# Antibody variants against a WH1 domain-containing protein

Target, a WH1 domain-containing protein from Euteleostomi: MSSICQARATVMIYDDGSKKWLPAGTGPQAFSRVQIFHNPSNNAFRIVGRKMQTDQQVVINCPIVKGLKYNQATPNFHQWRDSRQVWGLNFGSKEDAALFANGMAHALDVINSMNDKPLQVRKHLVCCR

Starting antibody Fv, with heavy chain (HC) and light chain (LC) each numbered sequentially: VH: QVQLQESGPGLVKPSETLSLTCTVSGFSLTNEWLHWVRQAPGKGLEWLGVIYGGITTIYNTPFTSRLTISVDTSKNQFSLKLSSVTAADTAVYYCARQEGGSLLHWGQGTLVTVSS VL: EIVLTQSPDFQSVTPKEKVTITCRASQSVFDLLHWYQQKPDQSPKLLIKHASILLSGIPSRFSGSGSGTDFTLTINSLEAEDAATYYCQQGLQLPLTFGQGTKLEIK

Here is the predicted structure of the unmutated complex.
Amino acid sequence: MSSICQARATVMIYDDGSKKWLPAGTGPQAFSRVQIFHNPSNNAFRIVGRKMQTDQQVVINCPIVKGLKYNQATPNFHQWRDSRQVWGLNFGSKEDAALFANGMAHALDVINSMNDKPLQVRKHLVCCR
Amino acid sequence: QVQLQESGPGLVKPSETLSLTCTVSGFSLTNEWLHWVRQAPGKGLEWLGVIYGGITTIYNTPFTSRLTISVDTSKNQFSLKLSSVTAADTAVYYCARQEGGSLLHWGQGTLVTVSS
Amino acid sequence: EIVLTQSPDFQSVTPKEKVTITCRASQSVFDLLHWYQQKPDQSPKLLIKHASILLSGIPSRFSGSGSGTDFTLTINSLEAEDAATYYCQQGLQLPLTFGQGTKLEIK
Repeated sequence: MSSICQARATVMIYDDGSKKWLPAGTGPQAFSRVQIFHNPSNNAFRIVGRKMQTDQQVVINCPIVKGLKYNQATPNFHQWRDSRQVWGLNFGSKEDAALFANGMAHALDVINSMNDKPLQVRKHLVCCR
Repeated sequence: QVQLQESGPGLVKPSETLSLTCTVSGFSLTNEWLHWVRQAPGKGLEWLGVIYGGITTIYNTPFTSRLTISVDTSKNQFSLKLSSVTAADTAVYYCARQEGGSLLHWGQGTLVTVSS
Repeated sequence: EIVLTQSPDFQSVTPKEKVTITCRASQSVFDLLHWYQQKPDQSPKLLIKHASILLSGIPSRFSGSGSGTDFTLTINSLEAEDAATYYCQQGLQLPLTFGQGTKLEIK
């Protein structure tokens, strides 16, 4: 399992009930180091983010699955949906945002090309397992 | 071109509510992190709070009971209300737009004096 | 909450001299430290982001360095127009916090 990219972003979760973006994790909102990990033995990819604070709290740990739609809502804010929630990343720079988007595009290209079988009608996997 | 402009009354009586508006242009208020910062005369900068997505607010701890930040997208405005003001709330108030991790765009500031 | 302490609070300087302002953070902020210039009766102006990245349109005599807890803003050849108050600000976490400011005056 190896990291294919690293970027700094504030990790957010959209609460559909209140229509608010909430900080992921507990405690003060802070930047996280967010990475994409690749397991070459099965070509699985995961997004893992840890707060850039002494406790290094894990605030996101979710698989990248076939059919994930990665939306670059602004140059510095990207978002996507899983079966439970909408994730947002507010990047510390446009360069970090572009780097992460390229990593996501690579991961999705690998996932989509190796598994052409239709998955379930909708992805119901829980991000952050 | 990005612009922010604060407006509101320059004088507020103690115990009343300070109300300011920041009018924006050159960007959409959606998906933006929009801040209020103040500066007492001759003093440093104090962060008050931020609003994101027109709804999500995070306030600096001393202000959580008195501060409200809100957005009116139809007018391209976001607003600050600070209740129960005292002379300690006399300051120049700035609105600012976050870009990445820093405050790149600032309004010109508006002085609010709290006095009987 | 992350406290930023600047040094010095005030400095009277001669044009053409090198000026150094320091900012010390109470905990690591990595390189998420920004510098602002504020002239009298004006809003703050972002000079340097991420410790060392100079903003477009800022004169090259300004530079920034440091990481972790210790940061420096340098003006290599002071101009009269650089008389202002300078603030550091950490962007690692909310609440955003600023240093107390460093006022530069021309002798």

Every structure and binding outcome here comes from a prediction model, and none has been measured.

## The CDR-L1 and CDR-H2 loops

LC Phe30, in CDR-L1, rests against target Met52. How does LC p.Phe30Arg affect binding?

Predicted binding is severely impaired, and the starting design stays. The model cannot place this variant with confidence, so there are no new contacts to read. The likely problem is that a charged side chain replaces an aromatic ring well suited to nonpolar methionine.

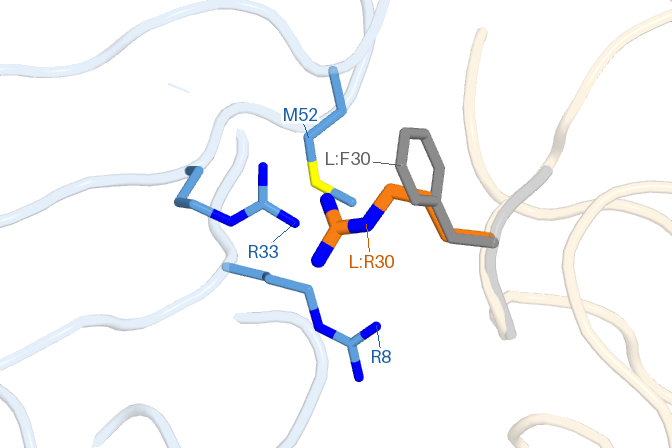
LC p.Phe30Arg is laid onto the earlier pose, with the old side chain gray, the new one orange, and target Arg8, Arg33 and Met52 blue. The close-ups each come from a single predicted structure, whose polar contacts are dashed; some don't hold up in repeat predictions, and the text doesn't count them.

HC Thr56, in CDR-H2, lies against target Trp21 and hydrogen-bonds to its backbone. Would HC p.Thr56Ser make the binder better?

Probably, yes: predicted binding improves, and this becomes the best design so far. Serine keeps both interactions and also touches target Lys20. It retains the hydroxyl without threonine's methyl group, which may let the loop settle more easily against this strand.

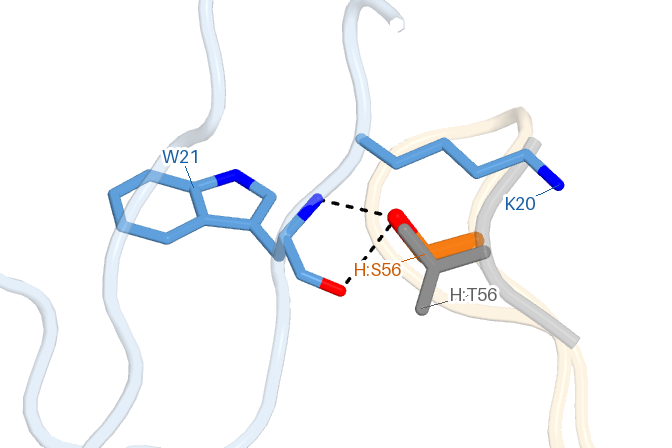
HC p.Thr56Ser is shown beside target Lys20 and Trp21.

Next door, HC Ile55 leans on target Lys19 and Lys20. What does HC p.Ile55Thr do to affinity?

Predicted affinity increases, and Thr55 is carried forward with Ser56. The threonine forms a hydrogen bond to the backbone of target Lys19. A polar side chain plausibly suits these lysine-rich surroundings better than a hydrophobic one, whether or not that particular bond matters.

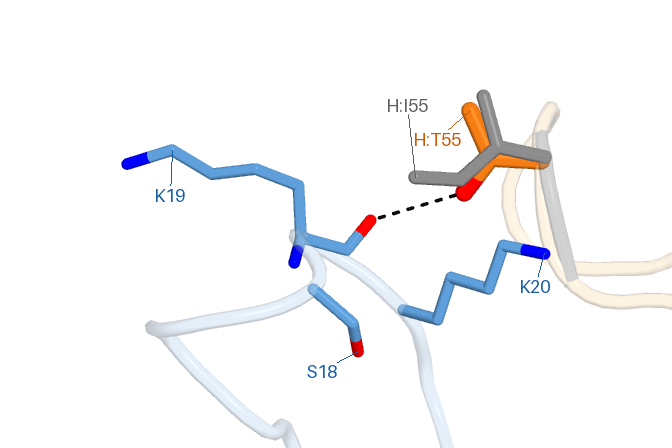
HC p.Ile55Thr is shown with target Ser18, Lys19 and Lys20.

## The CDR3 loops and their neighbours

HC Ser56 touches target Trp21 and bonds to its backbone. LC Gln93, in CDR-L3, sits against target Ala30 and hydrogen-bonds to target Gln53. What is the binding outcome of HC p.Ser56Phe / LC p.Gln93Ile?

Modelled binding is greatly impaired, and neither replacement is kept. No reliable pose emerges. Both replacements remove a side chain that can form hydrogen bonds, and phenylalanine adds considerable bulk. Either could be responsible, and this step cannot separate them.

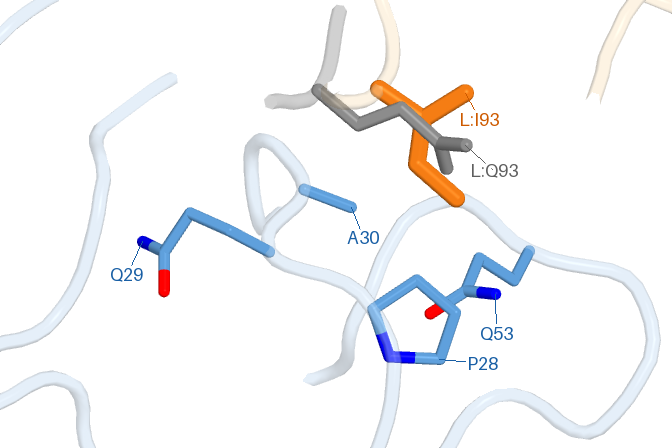
LC p.Gln93Ile is shown with target Pro28, Gln29, Ala30 and Gln53.

HC Gly101, in CDR-H3, makes a backbone-to-backbone hydrogen bond with target Gly92. Would HC p.Gly101Leu improve the binder?

Probably not; it looks far worse in the prediction, so glycine stays. The model finds no convincing arrangement for the complex. Leucine can make the same backbone bond in principle, so the loop may need glycine's flexibility, or may have no room for a side chain so near the target.

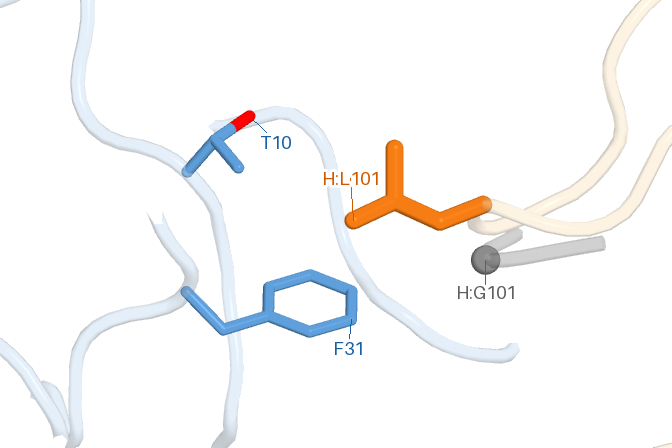
HC p.Gly101Leu is shown near target Thr10 and Phe31.

HC Trp33, in CDR-H1, contacts target Met12, Gln29 and Asn90. How does affinity respond to HC p.Trp33Tyr?

Computed affinity falls sharply, and the replacement is dropped. The pose is too uncertain to show what tyrosine touches. Aromatic character alone seems insufficient here, and tyrosine's shape or its hydroxyl may fit the site poorly.

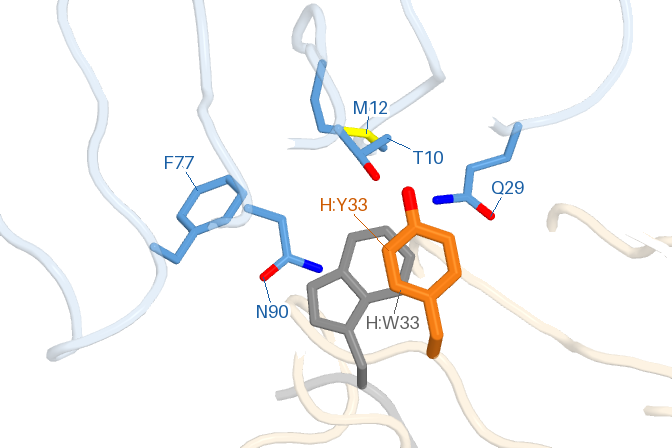
HC p.Trp33Tyr is shown among target Thr10, Met12, Gln29, Phe77 and Asn90.

LC Leu94, in CDR-L3, presses against target Gln29, and their backbones share a hydrogen bond. How would you characterise binding after LC p.Leu94Asn?

Binding is predicted to be impaired, so leucine remains. Asparagine preserves the backbone bond and exchanges the packing for another hydrogen bond to target Gln29. A polar group must shed water to make such a bond, and the return here apparently does not cover the lost nonpolar contact.

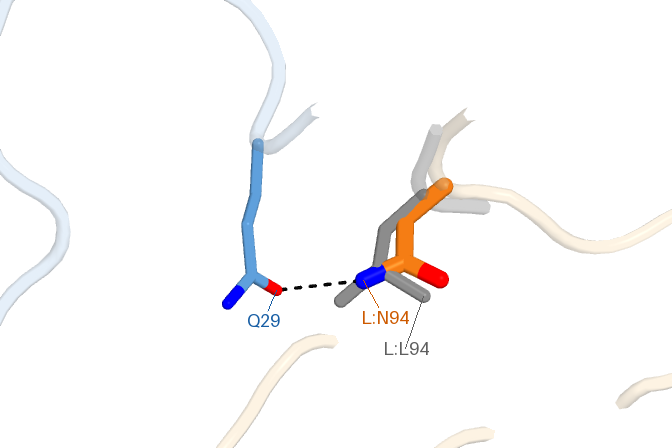
LC p.Leu94Asn is shown beside target Gln29.

## Around target Phe31, Lys19 and Gln29

LC Leu32, in CDR-L1, lies against target Phe31. Would LC p.Leu32Asp make a better binder?

Probably not; predicted binding is much worse, and the best design so far is unchanged. No trustworthy pose is found. Aspartate likely removes a hydrophobic contact while putting a charge against an aromatic ring, where it would be poorly hydrated.

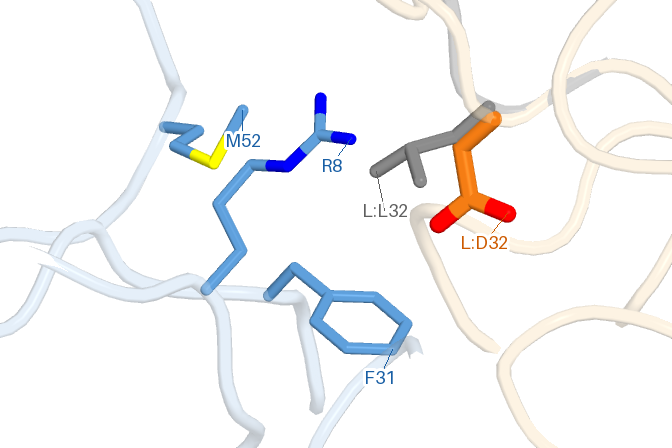
LC p.Leu32Asp is laid onto the earlier pose, with target Arg8, Phe31 and Met52.

HC Thr55 hydrogen-bonds to the backbone of target Lys19. What is the effect of HC p.Thr55Trp on affinity?

Expected affinity decreases, and threonine is retained. Tryptophan rests on target Lys20 and lacks the bond to Lys19. Like isoleucine before it, this largely hydrophobic residue fares worse than threonine, which supports a preference for polarity here.

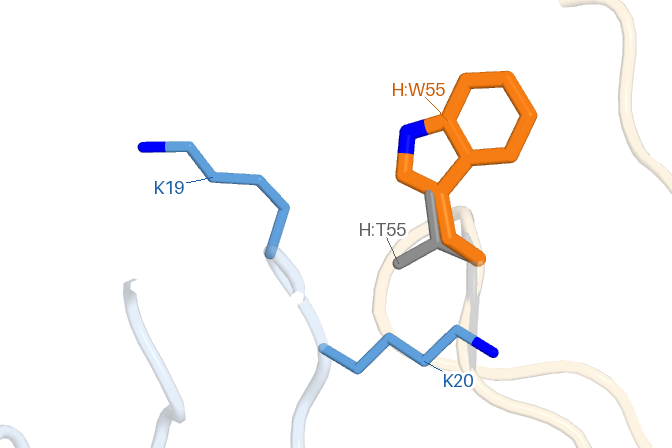
HC p.Thr55Trp is shown with target Lys19 and Lys20.

In CDR-L3, LC Gly91 only grazes target Phe31, while LC Leu94 has its packing and backbone bond with target Gln29. What happens to binding with LC p.Gly91Ala / LC p.Leu94Ile?

Predicted binding is strongly impaired, and both replacements are discarded. Alanine still grazes target Phe31, and isoleucine keeps both interactions with target Gln29. The contacts therefore do not explain the result, and neither replacement can be singled out.

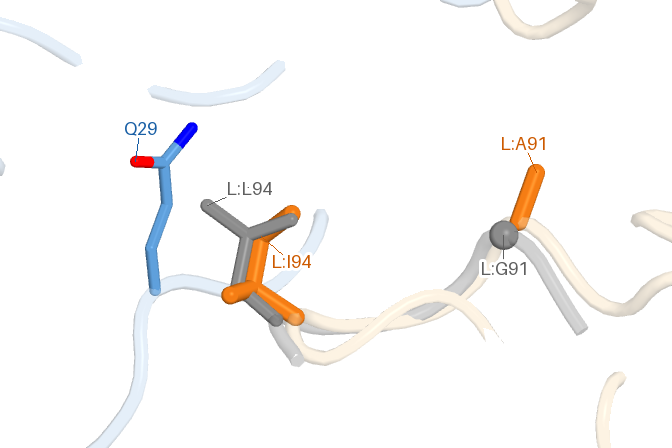
LC p.Gly91Ala / LC p.Leu94Ile is shown with target Gln29.

## The surface around target Trp21 and Phe77

HC Trp33 meets target Met12, Gln29 and Asn90. HC Tyr52, in CDR-H2, now touches target Met12 and Trp21 and hydrogen-bonds to the Trp21 backbone. Would HC p.Trp33Met / HC p.Tyr52Phe make the binder better?

Probably, yes: modelled binding improves, and both replacements enter the best design so far. HC Met33 only brushes target Gln29 and Asn90. HC Phe52 loses the hydrogen bond but nestles against target Met12, Trp21 and Phe77. Elsewhere, LC Leu92 gains contact with target Met52.

A flexible methionine and a ring without a hydroxyl may together fit this largely hydrophobic surface better. The credit belongs to the pair, since neither is tested alone. The result does suggest that the earlier trouble with tyrosine at HC position 33 is not simply a loss of size.

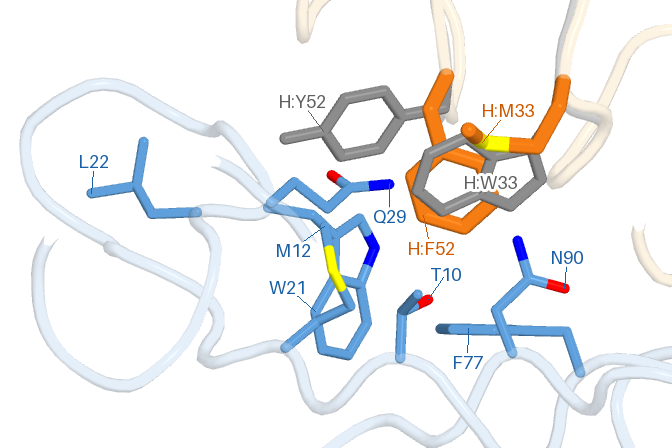
HC p.Trp33Met / HC p.Tyr52Phe is shown among target residues including Met12, Trp21, Gln29, Phe77 and Asn90.

## The light-chain loops and the lysine pair

LC Gln93 still touches target Ala30 and hydrogen-bonds to target Gln53. How does LC p.Gln93Asp change affinity?

Predicted affinity drops steeply, so glutamine stays. The model gives no dependable placement for the variant. Aspartate is shorter and charged, and its side chain cannot donate a hydrogen bond, so it may fail to engage target Gln53. The earlier pair containing isoleucine at this position fits that reading without proving it.

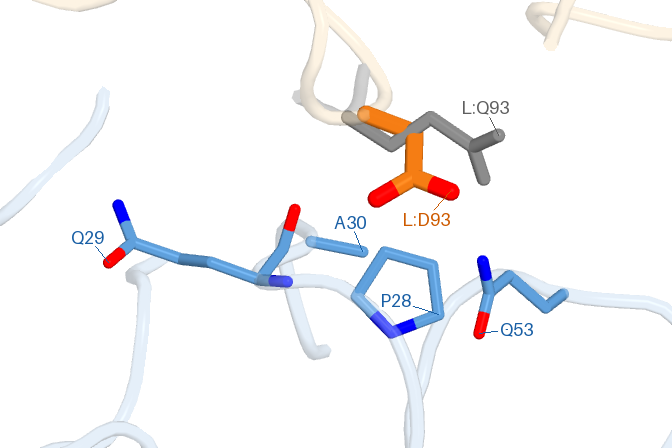
LC p.Gln93Asp is laid onto the earlier pose, with target Pro28, Gln29, Ala30 and Gln53.

HC Thr55 bonds to the backbone of target Lys19 and, in the best design so far, also touches target Lys20. What binding outcome follows from HC p.Thr55Gln?

Computed binding is about unchanged, and threonine keeps its place. Glutamine makes only glancing contact with target Ser18, Lys19 and Lys20, and HC Phe52 loses its contact with target Met12. Since the bond to Lys19 disappears at no clear cost, polarity seems a better explanation of this position's preferences than that bond.

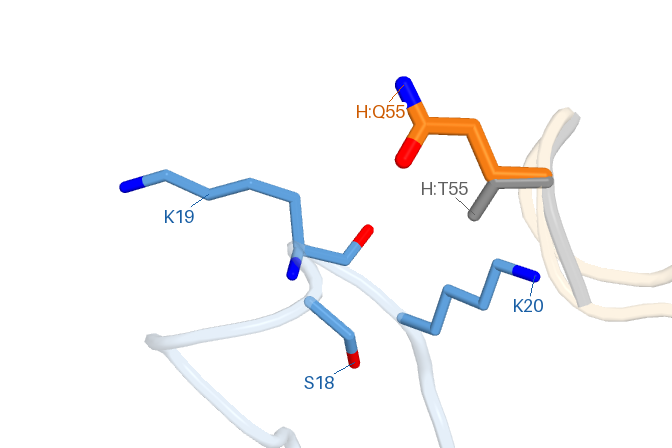
HC p.Thr55Gln is shown with target Ser18, Lys19 and Lys20.

LC Leu32 now contacts target Arg8 as well as Phe31. What effect does LC p.Leu32Phe have on affinity?

Predicted affinity increases, and the replacement is kept. Phenylalanine holds both contacts and also reaches target Met52, while HC Phe52 gains contact with target Asn90. The larger ring probably covers this patch more fully, and a preference for hydrophobic surface would also explain the poor showing of aspartate.

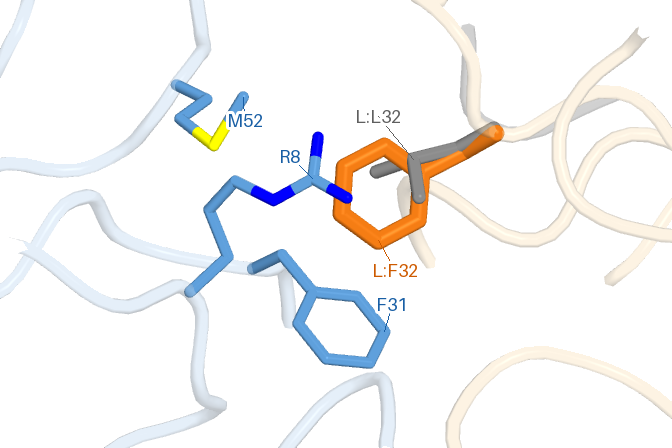
LC p.Leu32Phe is shown with target Arg8, Phe31 and Met52.

## The whole interface

The best design overall carries HC p.Trp33Met / HC p.Tyr52Phe / HC p.Ile55Thr / HC p.Thr56Ser / LC p.Leu32Phe. Its predicted binding is far better than that of the start, and its interface is modelled with confidence.

Final sequence: VH: QVQLQESGPGLVKPSETLSLTCTVSGFSLTNEMLHWVRQAPGKGLEWLGVIFGGTSTIYNTPFTSRLTISVDTSKNQFSLKLSSVTAADTAVYYCARQEGGSLLHWGQGTLVTVSS VL: EIVLTQSPDFQSVTPKEKVTITCRASQSVFDFLHWYQQKPDQSPKLLIKHASILLSGIPSRFSGSGSGTDFTLTINSLEAEDAATYYCQQGLQLPLTFGQGTKLEIK

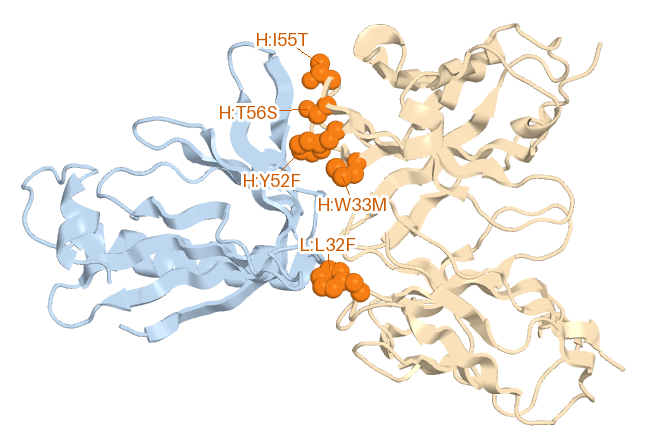
The final complex is shown with the target pale blue, the binder pale orange, and the side chains that differ from the start as orange spheres.

The predictions favor aromatic packing on two patches. HC Phe52 covers target Met12, Trp21, Phe77 and Asn90, and is favored together with HC Met33. LC Phe32 covers target Arg8, Phe31 and Met52, with LC Phe30 also on Met52. Along target Lys19 to Trp21, they favor a polar residue at HC position 55, threonine or glutamine, and a small serine at HC position 56.

They also favor keeping HC Gly101 against target Gly92, the amide of LC Gln93 at target Gln53, and nonpolar LC Leu94 on target Gln29. The final model includes salt bridges from LC Asp31 to target Arg8 and from HC Glu99 to target Lys94, plus hydrogen bonds from LC His50 and Leu92 to the target backbone, though no step tests these.

The predictions argue against arginine at LC position 30, aspartate at LC positions 32 and 93, and asparagine at LC position 94. On the HC, they disfavor tyrosine at 33, bulky hydrophobic residues at 55, and leucine in place of glycine at 101.